# Mutating a minibinder against ribosomal protein uL24

A methionine, greasy and flexible, sits between two glutamates on a strand of our target, the large ribosomal subunit protein uL24 from Chlamydiia. The binder is a helical miniprotein of 65 residues.

Target sequence: MKKIKAEKAVYATKKIRKGDKVVAIAGNNKGQQGTVLKVIGDKVIVQGLNLRKRHVKRSQQNTAGGIIEMEKPIHVSNLSPSVNEGEPVKLKVKANDKGEKQLVYKDGDQDKVYRSLKKHNN

Starting binder: GRVVYSEEERDDIMFYYAYYTLLGGGPAAEAYFTPQELAAIRAVKAYFDENPDFSAEEFFRALAQ

Folding the sequences together gives this model.
């Protein structure tokens, strides 16, 4: 199994931003997809994935105490950008006609834009 | 002093920080954590506010120095 493929996936995953659709490609959430809620260093919070229960004590400050579920962050190496209904895709950086860098993926014989890499967005 | 966390403690701290940030921070979020957890959350937050591109491993390594 080639190391190059794993490195490319890590590179593409490091470009993951809030709002991107991703699918888990390893770990307990493998095959599940969700939308990125937040990126924290090399960890990513994905809506509905890696849910953990926490018992929160009731107090006068927190009358909503009890058992809550929240998304535990997932390491970027366990995620892949996805399209459709959780299909993992391999992203490449390509410049458009204006020289702007974009993340693209193959759909049959065509390259499709996953999203722009414009820095203004983040 | 140096602060050394186990792998499980590191996972928990990042979990607490993630949840804290999803709640938007502030008093409402702080009600969900113990004072000890809040201290760890604040340390993580301060680090990533200054070092947004660094990994969680770099944060915990810096604490152990």

Every structure and binding outcome here is computed, and none is measured. Each variant is built on the working design, meaning the best so far, and compared with it. Mutations are always in the binder, which at the start cannot be placed on the target with confidence.

## Methionine in place of Ala18, leucine in place of Ser55

Of the two, the starting design and this variant, the better predicted binder is by far the variant. A definite complex emerges. Met18, on helix 1, lies against the target's Lys38, Val39, Ile40, Lys43, Val44, Ile45 and Pro73, while Leu55, in a loop, meets the target's Gly41 and Asp42.

Both larger side chains plausibly bury surface that alanine and serine cannot reach, though their contributions cannot be separated. Both are carried forward.

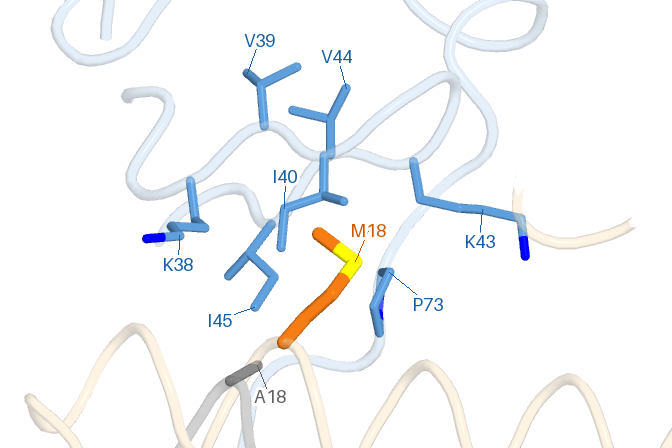
Methionine (orange) in place of Ala18 (gray), with target residues including Ile40, Ile45 and Pro73 in blue. Each close-up shows one of several predicted models, with close polar atoms joined by dashes; the description keeps to bonds found in a majority of the models.

## Aspartate in place of Tyr19, phenylalanine in place of Leu55

In this model, the pair appears to leave the binder far worse at binding, with no reliable placement. Tyr19, on helix 1, normally rests on the target's Met70 and hydrogen bonds to its Glu71. Aspartate may be repelled by that glutamate, and a rigid phenylalanine may fit the target's Gly41 loop poorly. Neither is kept.

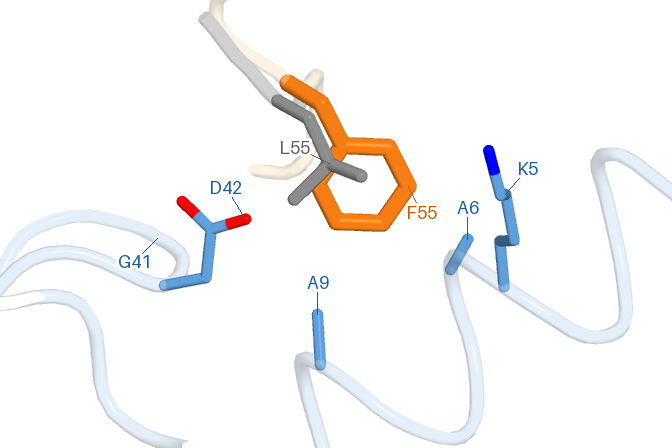
Phenylalanine in place of Leu55, overlaid on the earlier pose near the target's Gly41 and Asp42.

## Aspartate in place of Tyr32, phenylalanine in place of Leu55, aspartate in place of Glu57

Versus the working design, this variant is predicted to bind far worse, and its position becomes uncertain. Tyr32, on helix 2, covers the target's Val56, Asn62, Ile68 and Met70, a mostly nonpolar patch unlikely to welcome a carboxylate. Glu57 has no steady contact to lose, but the recurring Phe55 may share the blame.

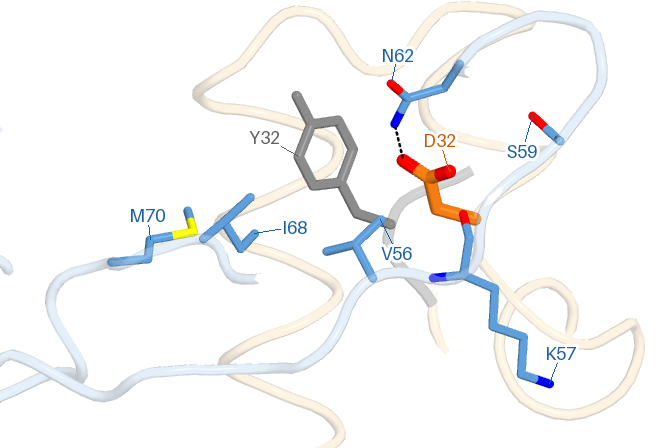
Aspartate in place of Tyr32, beside the target's Val56, Ile68 and Met70.

## Aspartate in place of Met18, asparagine in place of Tyr32

These mutations are expected to weaken the complex greatly, and no convincing arrangement remains. Met18 and Tyr32 cover separate hydrophobic patches, around the target's Ile45 and Ile68 respectively. Short polar replacements probably cover less and cost more to pull out of water.

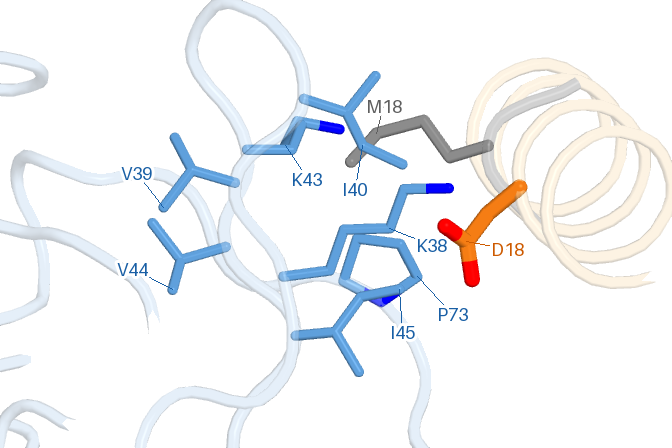
Aspartate in place of Met18, facing the target's Ile40, Ile45 and Pro73.

## Arginine in place of Phe15, alanine in place of Leu22, tyrosine in place of Arg61

Following these mutations, predicted binding is sharply reduced and the binder has no clear seat. Phe15, on helix 1, lies among the target's Arg52, Arg54, Met70, Glu71, Lys72 and Pro73, where another positive charge may be repelled. Alanine probably also gives up Leu22's contact with the target's Leu37 and Ile45. Arg61 only grazes the target beforehand.

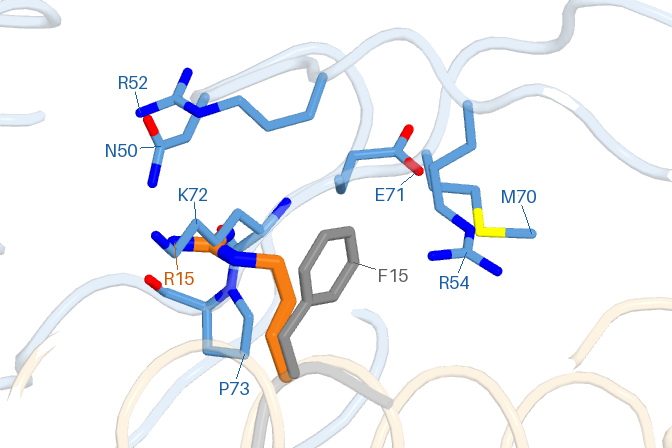
Arginine in place of Phe15, overlaid on the earlier pose among the target's Arg52, Arg54 and Lys72.

## Threonine in place of Leu22, serine in place of Ala31, glycine in place of Leu55

The modelled interface is likely far worse than the working design's, and its geometry is unresolved. Both leucines touch the target, so a shorter threonine and a glycine with no side chain plausibly remove useful packing. Ala31, on helix 2, has only glancing contacts to lose, around the target's Asn62.

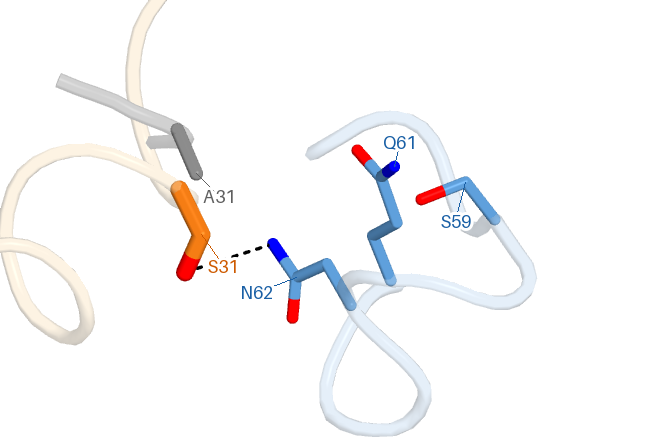
Serine in place of Ala31, near the target's Ser59, Gln61 and Asn62.

## Leucine in place of Phe15, asparagine in place of Thr21, alanine in place of Leu55

Between this variant and the working design, the prediction strongly favors the working design. The variant finds no dependable pose. Leucine keeps position 15 hydrophobic but lacks a flat ring to lay against the target's arginines. That may matter, although Leu55 also shrinks and Thr21, which skims the target's Lys38 and Ile40, becomes more polar.

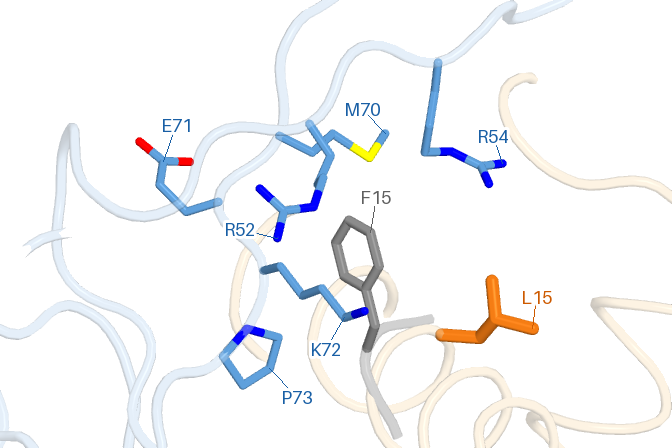
Leucine in place of Phe15, overlaid on the earlier pose by the target's Arg52, Met70 and Pro73.

## Glutamine in place of Phe15, tryptophan in place of Phe33, tyrosine in place of Glu57

As modelled, this trio leaves a much poorer binder that cannot be docked confidently. Polar glutamine may be a weak substitute for the ring against the target's Met70 and Pro73. Phe33 only brushes the target's Arg54 and Glu57 has no regular partner, but added bulk at either could also interfere.

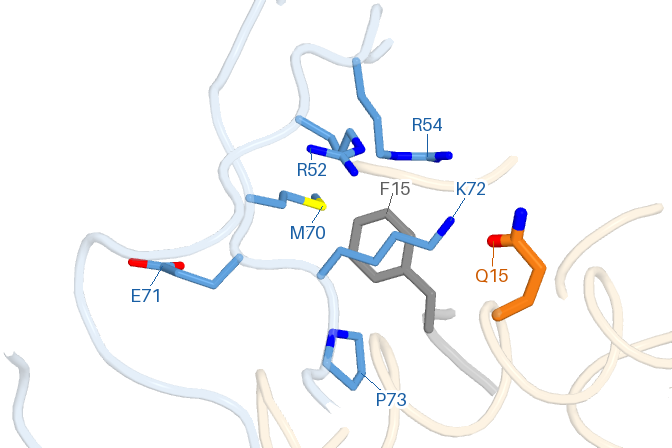
Glutamine in place of Phe15, overlaid on the earlier pose by the target's Arg54, Met70 and Pro73.

## Arginine in place of Tyr19, tryptophan in place of Leu22

Against the working design, this pair is computed to bind far worse, with no settled orientation. Arginine might seem a good partner for the target's Glu71, which Tyr19 contacts, yet no benefit shows. Tryptophan may be too large for leucine's place against the target's Leu37 and Ile45, so arginine cannot be judged alone.

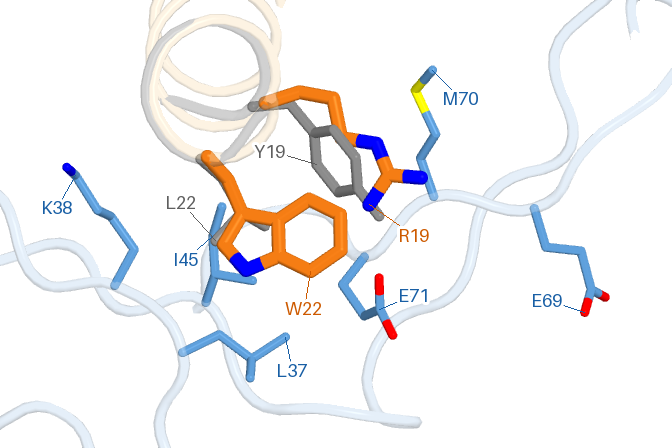
Tryptophan in place of Leu22 and arginine in place of Tyr19, overlaid on the earlier pose near the target's Leu37, Ile45 and Glu71.

## Asparagine in place of Tyr19, histidine in place of Phe48

Expect these mutations to strengthen the modelled complex. Asn19 retains contact with the target's Met70 and hydrogen bonds to the backbone of its Glu71, a job suited to a small neutral amide. On helix 3, His48 reaches the target's Ile40, whereas Phe48 has no lasting contact.

Elsewhere, the binder's Phe54 and Leu22 gain contacts with the target's Ile40 and Lys38 respectively, and the binder's Asp12 switches its salt bridge from the target's Lys72 to Arg52. The gain may be spread across these adjustments. Both mutations join the working design.

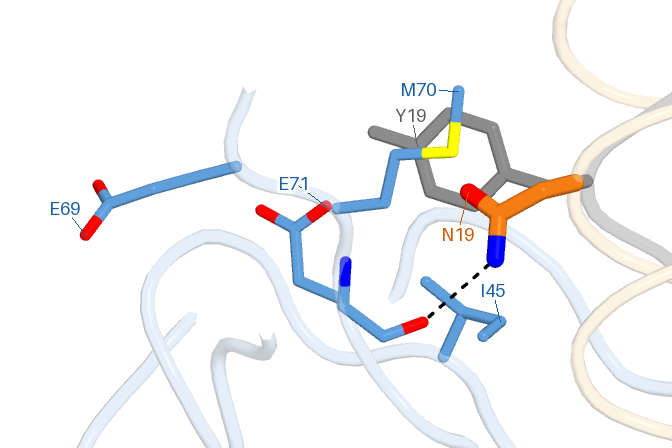
Asparagine in place of Tyr19, beside the target's Met70 and Glu71.

## Alanine in place of Met18, tyrosine in place of His48, glutamate in place of Leu55

After these mutations, predicted binding falls steeply. Ala18 still touches the target's Ile45 and Pro73 but loses the rest of methionine's patch. Glu55 brings a negative charge close to the target's Asp42, while Tyr48 preserves the contact with its Ile40. Lost packing and charge repulsion are the likeliest causes.

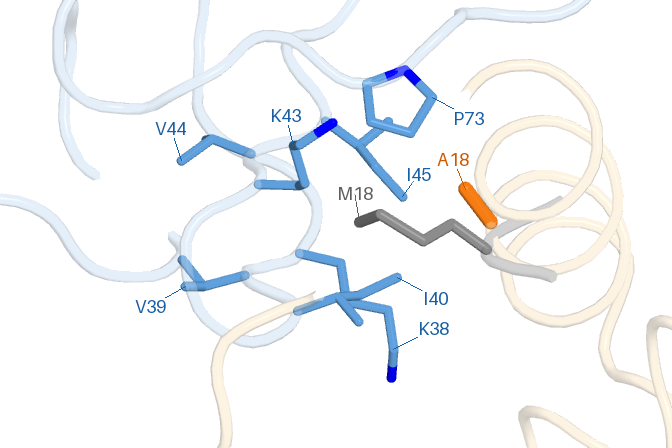
Alanine in place of Met18, facing the target's Ile40, Ile45 and Pro73.

## Histidine in place of Tyr16, glutamate in place of Tyr17

This interface is predicted to be far poorer than the working design's, with no trustworthy pose. On helix 1, Tyr17 leans on the target's Ile40, and Tyr16 lightly touches its Arg52 and Arg54. Trading an aromatic ring for a charge beside isoleucine is a plausible cost, though histidine may contribute.

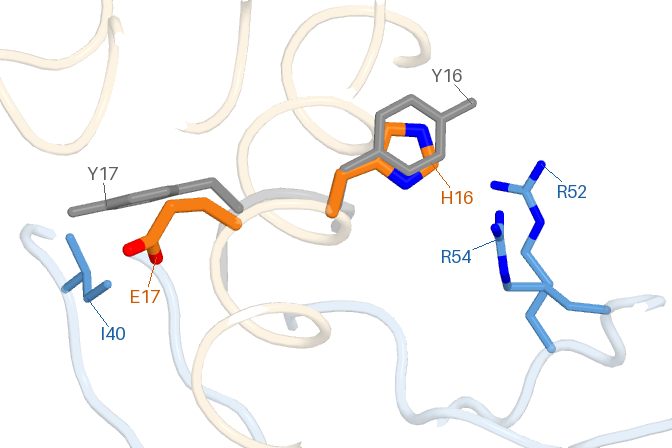
Glutamate in place of Tyr17 and histidine in place of Tyr16, overlaid on the earlier pose by the target's Ile40, Arg52 and Arg54.

## Aspartate in place of Phe33, tyrosine in place of Leu55

Of this variant and the working design, the latter is much the better predicted binder. The variant lacks a well-defined placement. Tyrosine may crowd the target's Lys8, Gly41 and Asp42, where leucine fits. Phe33, in a loop, hardly meets the target, so any cost there is not explained by its interface contacts.

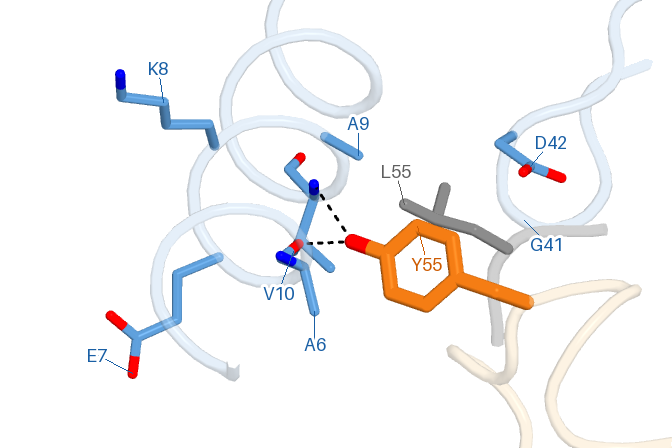
Tyrosine in place of Leu55, near the target's Lys8, Gly41 and Asp42.

## Valine in place of Ile13, valine in place of Ala31, tryptophan in place of Ala56

In this model, the three mutations appear to improve binding. Where Ala56, on helix 4, merely grazes the target's Asp42, tryptophan lies against its Ile40 and Lys43 and hydrogen bonds to the Ile40 backbone. An indole suits such a spot, offering both a broad face and a hydrogen bond donor.

Val31 keeps its contact with the target's Asn62 and adds a backbone hydrogen bond to it, while position 13 stays off the interface. The target's Lys43 loses a salt bridge with the binder's Asp11 but gains packing from its Met14. All three mutations are carried forward.

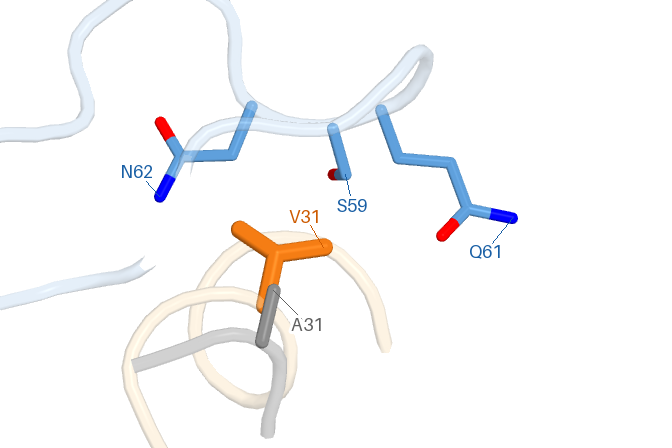
Valine in place of Ala31, near the target's Ser59, Gln61 and Asn62.

## Phenylalanine in place of Glu37, serine in place of Leu55

Compared with the working design, this variant is predicted to bind much more weakly. Glu37, on helix 3, forms a salt bridge with the target's Arg54 that phenylalanine cannot make. Serine gives up leucine's contacts, now with the target's Lys5 and Asp42.

The binder's Tyr32 also loses its hold on the target's Arg54 and Met70. The binder's Tyr16 picks up that arginine, apparently without making up the difference.

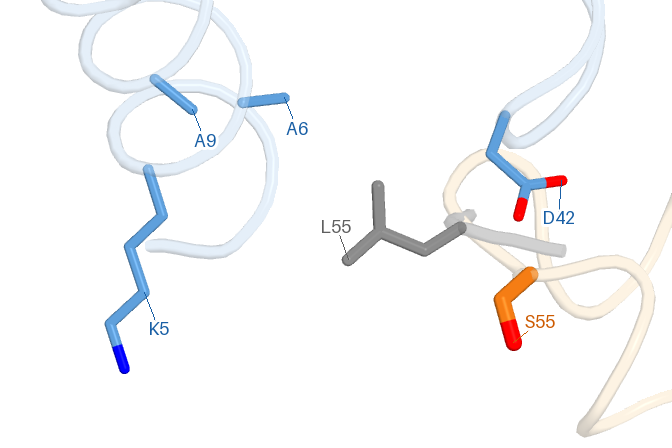
Serine in place of Leu55, near the target's Lys5 and Asp42.

## Glutamate in place of Tyr16, leucine in place of Phe54

This pair is expected to weaken the complex severely, leaving its arrangement in doubt. Glutamate near the target's Arg52 and Arg54 looks attractive, so the contacts offer no clear explanation there. Replacing Phe54 may disturb its packing against the target's Ile40, or the shape of the binder loop that carries Leu55.

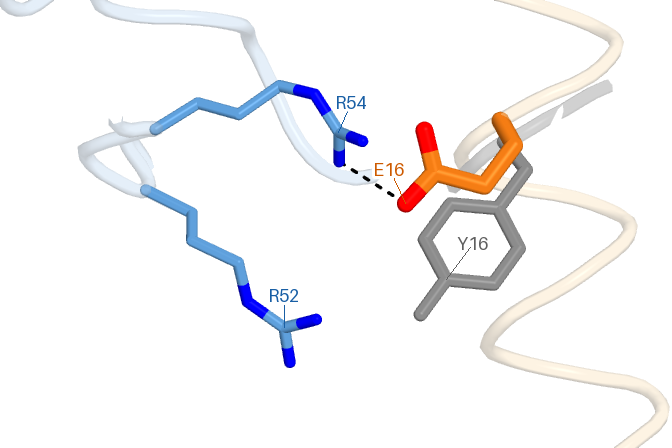
Glutamate in place of Tyr16, near the target's Arg52 and Arg54.

## Glutamate in place of Asp49, serine in place of Trp56

With these mutations, computed binding is greatly reduced. Serine loses tryptophan's hydrogen bond and its packing against the target's Ile40 and Lys43, and that lysine returns from the binder's Met14 to its Asp11. Position 49 makes no steady contact in either form, so losing the indole is the more likely cause.

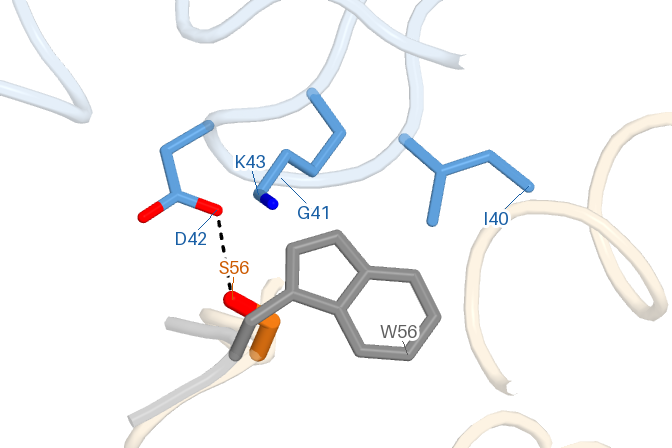
Serine in place of Trp56, beside the target's Ile40, Asp42 and Lys43.

## Valine in place of Thr21, tryptophan in place of Val31

The predicted interface is about as good as the working design's. Val21 settles against the target's Lys38 and Ile40, which threonine only skims, but the binder's Met18 loses touch with that lysine. Trp31 spreads over the target's Gln61 and Asn62 but drops the backbone hydrogen bond. Gains and losses seem to cancel, and the working design stays as it is.

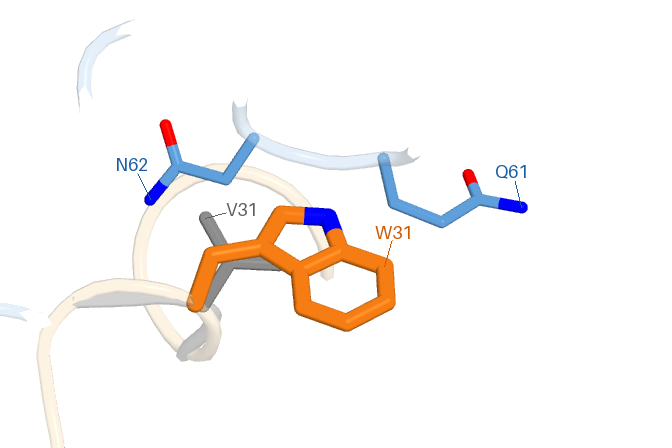
Tryptophan in place of Val31, beside the target's Gln61 and Asn62.

## Threonine in place of Met18, methionine in place of Asn19, serine in place of Tyr32

Between the working design and this variant, the better predicted binder is the working design, by a wide margin. Thr18 reaches only the target's Ile45 and Pro73. Met19 touches the target's Arg54 and Met70 but forfeits the bond to its Glu71 backbone. Ser32 keeps the backbone hydrogen bond to the target's Arg54 yet loses tyrosine's hydrophobic contacts. The binder shifts position, plausibly because two large anchors shrink at once.

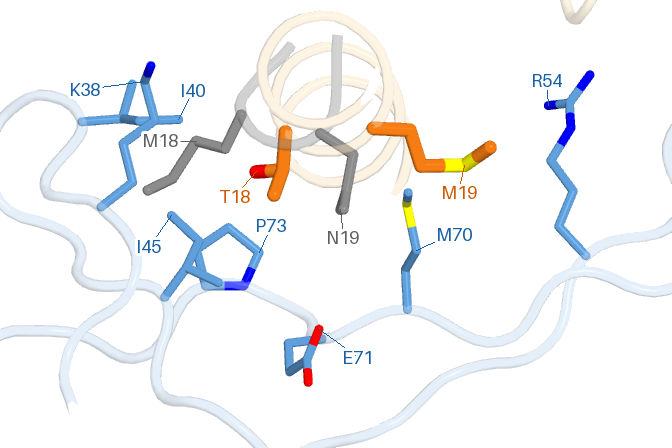
Threonine in place of Met18 and methionine in place of Asn19, near the target's Ile45, Met70 and Pro73.

## What this target wants from a binder

The best design overall carries Val13, Met18, Asn19, Val31, His48, Leu55 and Trp56. It has a confidently modelled interface and is predicted to bind far better than the start.

Final binder: GRVVYSEEERDDVMFYYMNYTLLGGGPAAEVYFTPQELAAIRAVKAYHDENPDFLWEEFFRALAQ

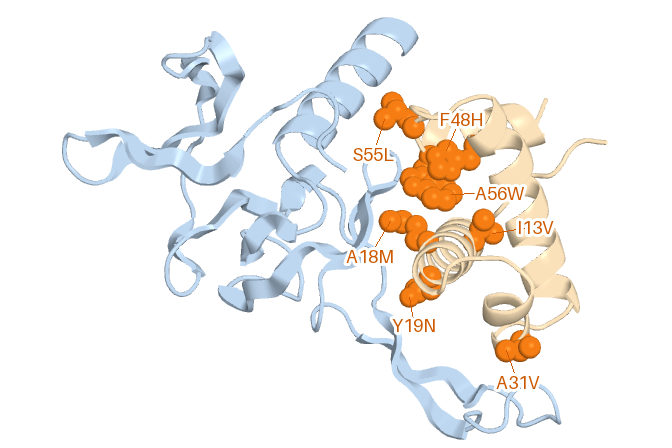
The final complex, with the target pale blue, the binder pale orange and side chains that differ from the start as orange spheres.

The predictions favor a largely hydrophobic face on helix 1. It offers a long methionine at 18 to the patch around the target's Ile45, a leucine at 22 to the target's Leu37, and a phenylalanine at 15 between the target's arginines and Pro73. The binder's Tyr32 covers the target's Val56, Ile68 and Met70, while the binder's Tyr17, His48, Phe54 and Trp56 gather rings around the target's Ile40. Leucine is favored at 55, although every alternative comes with other mutations.

Polar contacts complete the favored design: the binder's Asn19 and Trp56 bond to the target's backbone, and its Asp12, Glu37 and Glu57 pair with the target's Arg52, Arg54 and Lys5 respectively. The predictions disfavor variants that shrink the large anchors, put charges on nonpolar patches, or set an acid beside the target's Asp42 or Glu71. Extra bulk at the rim, as tried at position 31, brings no evident gain.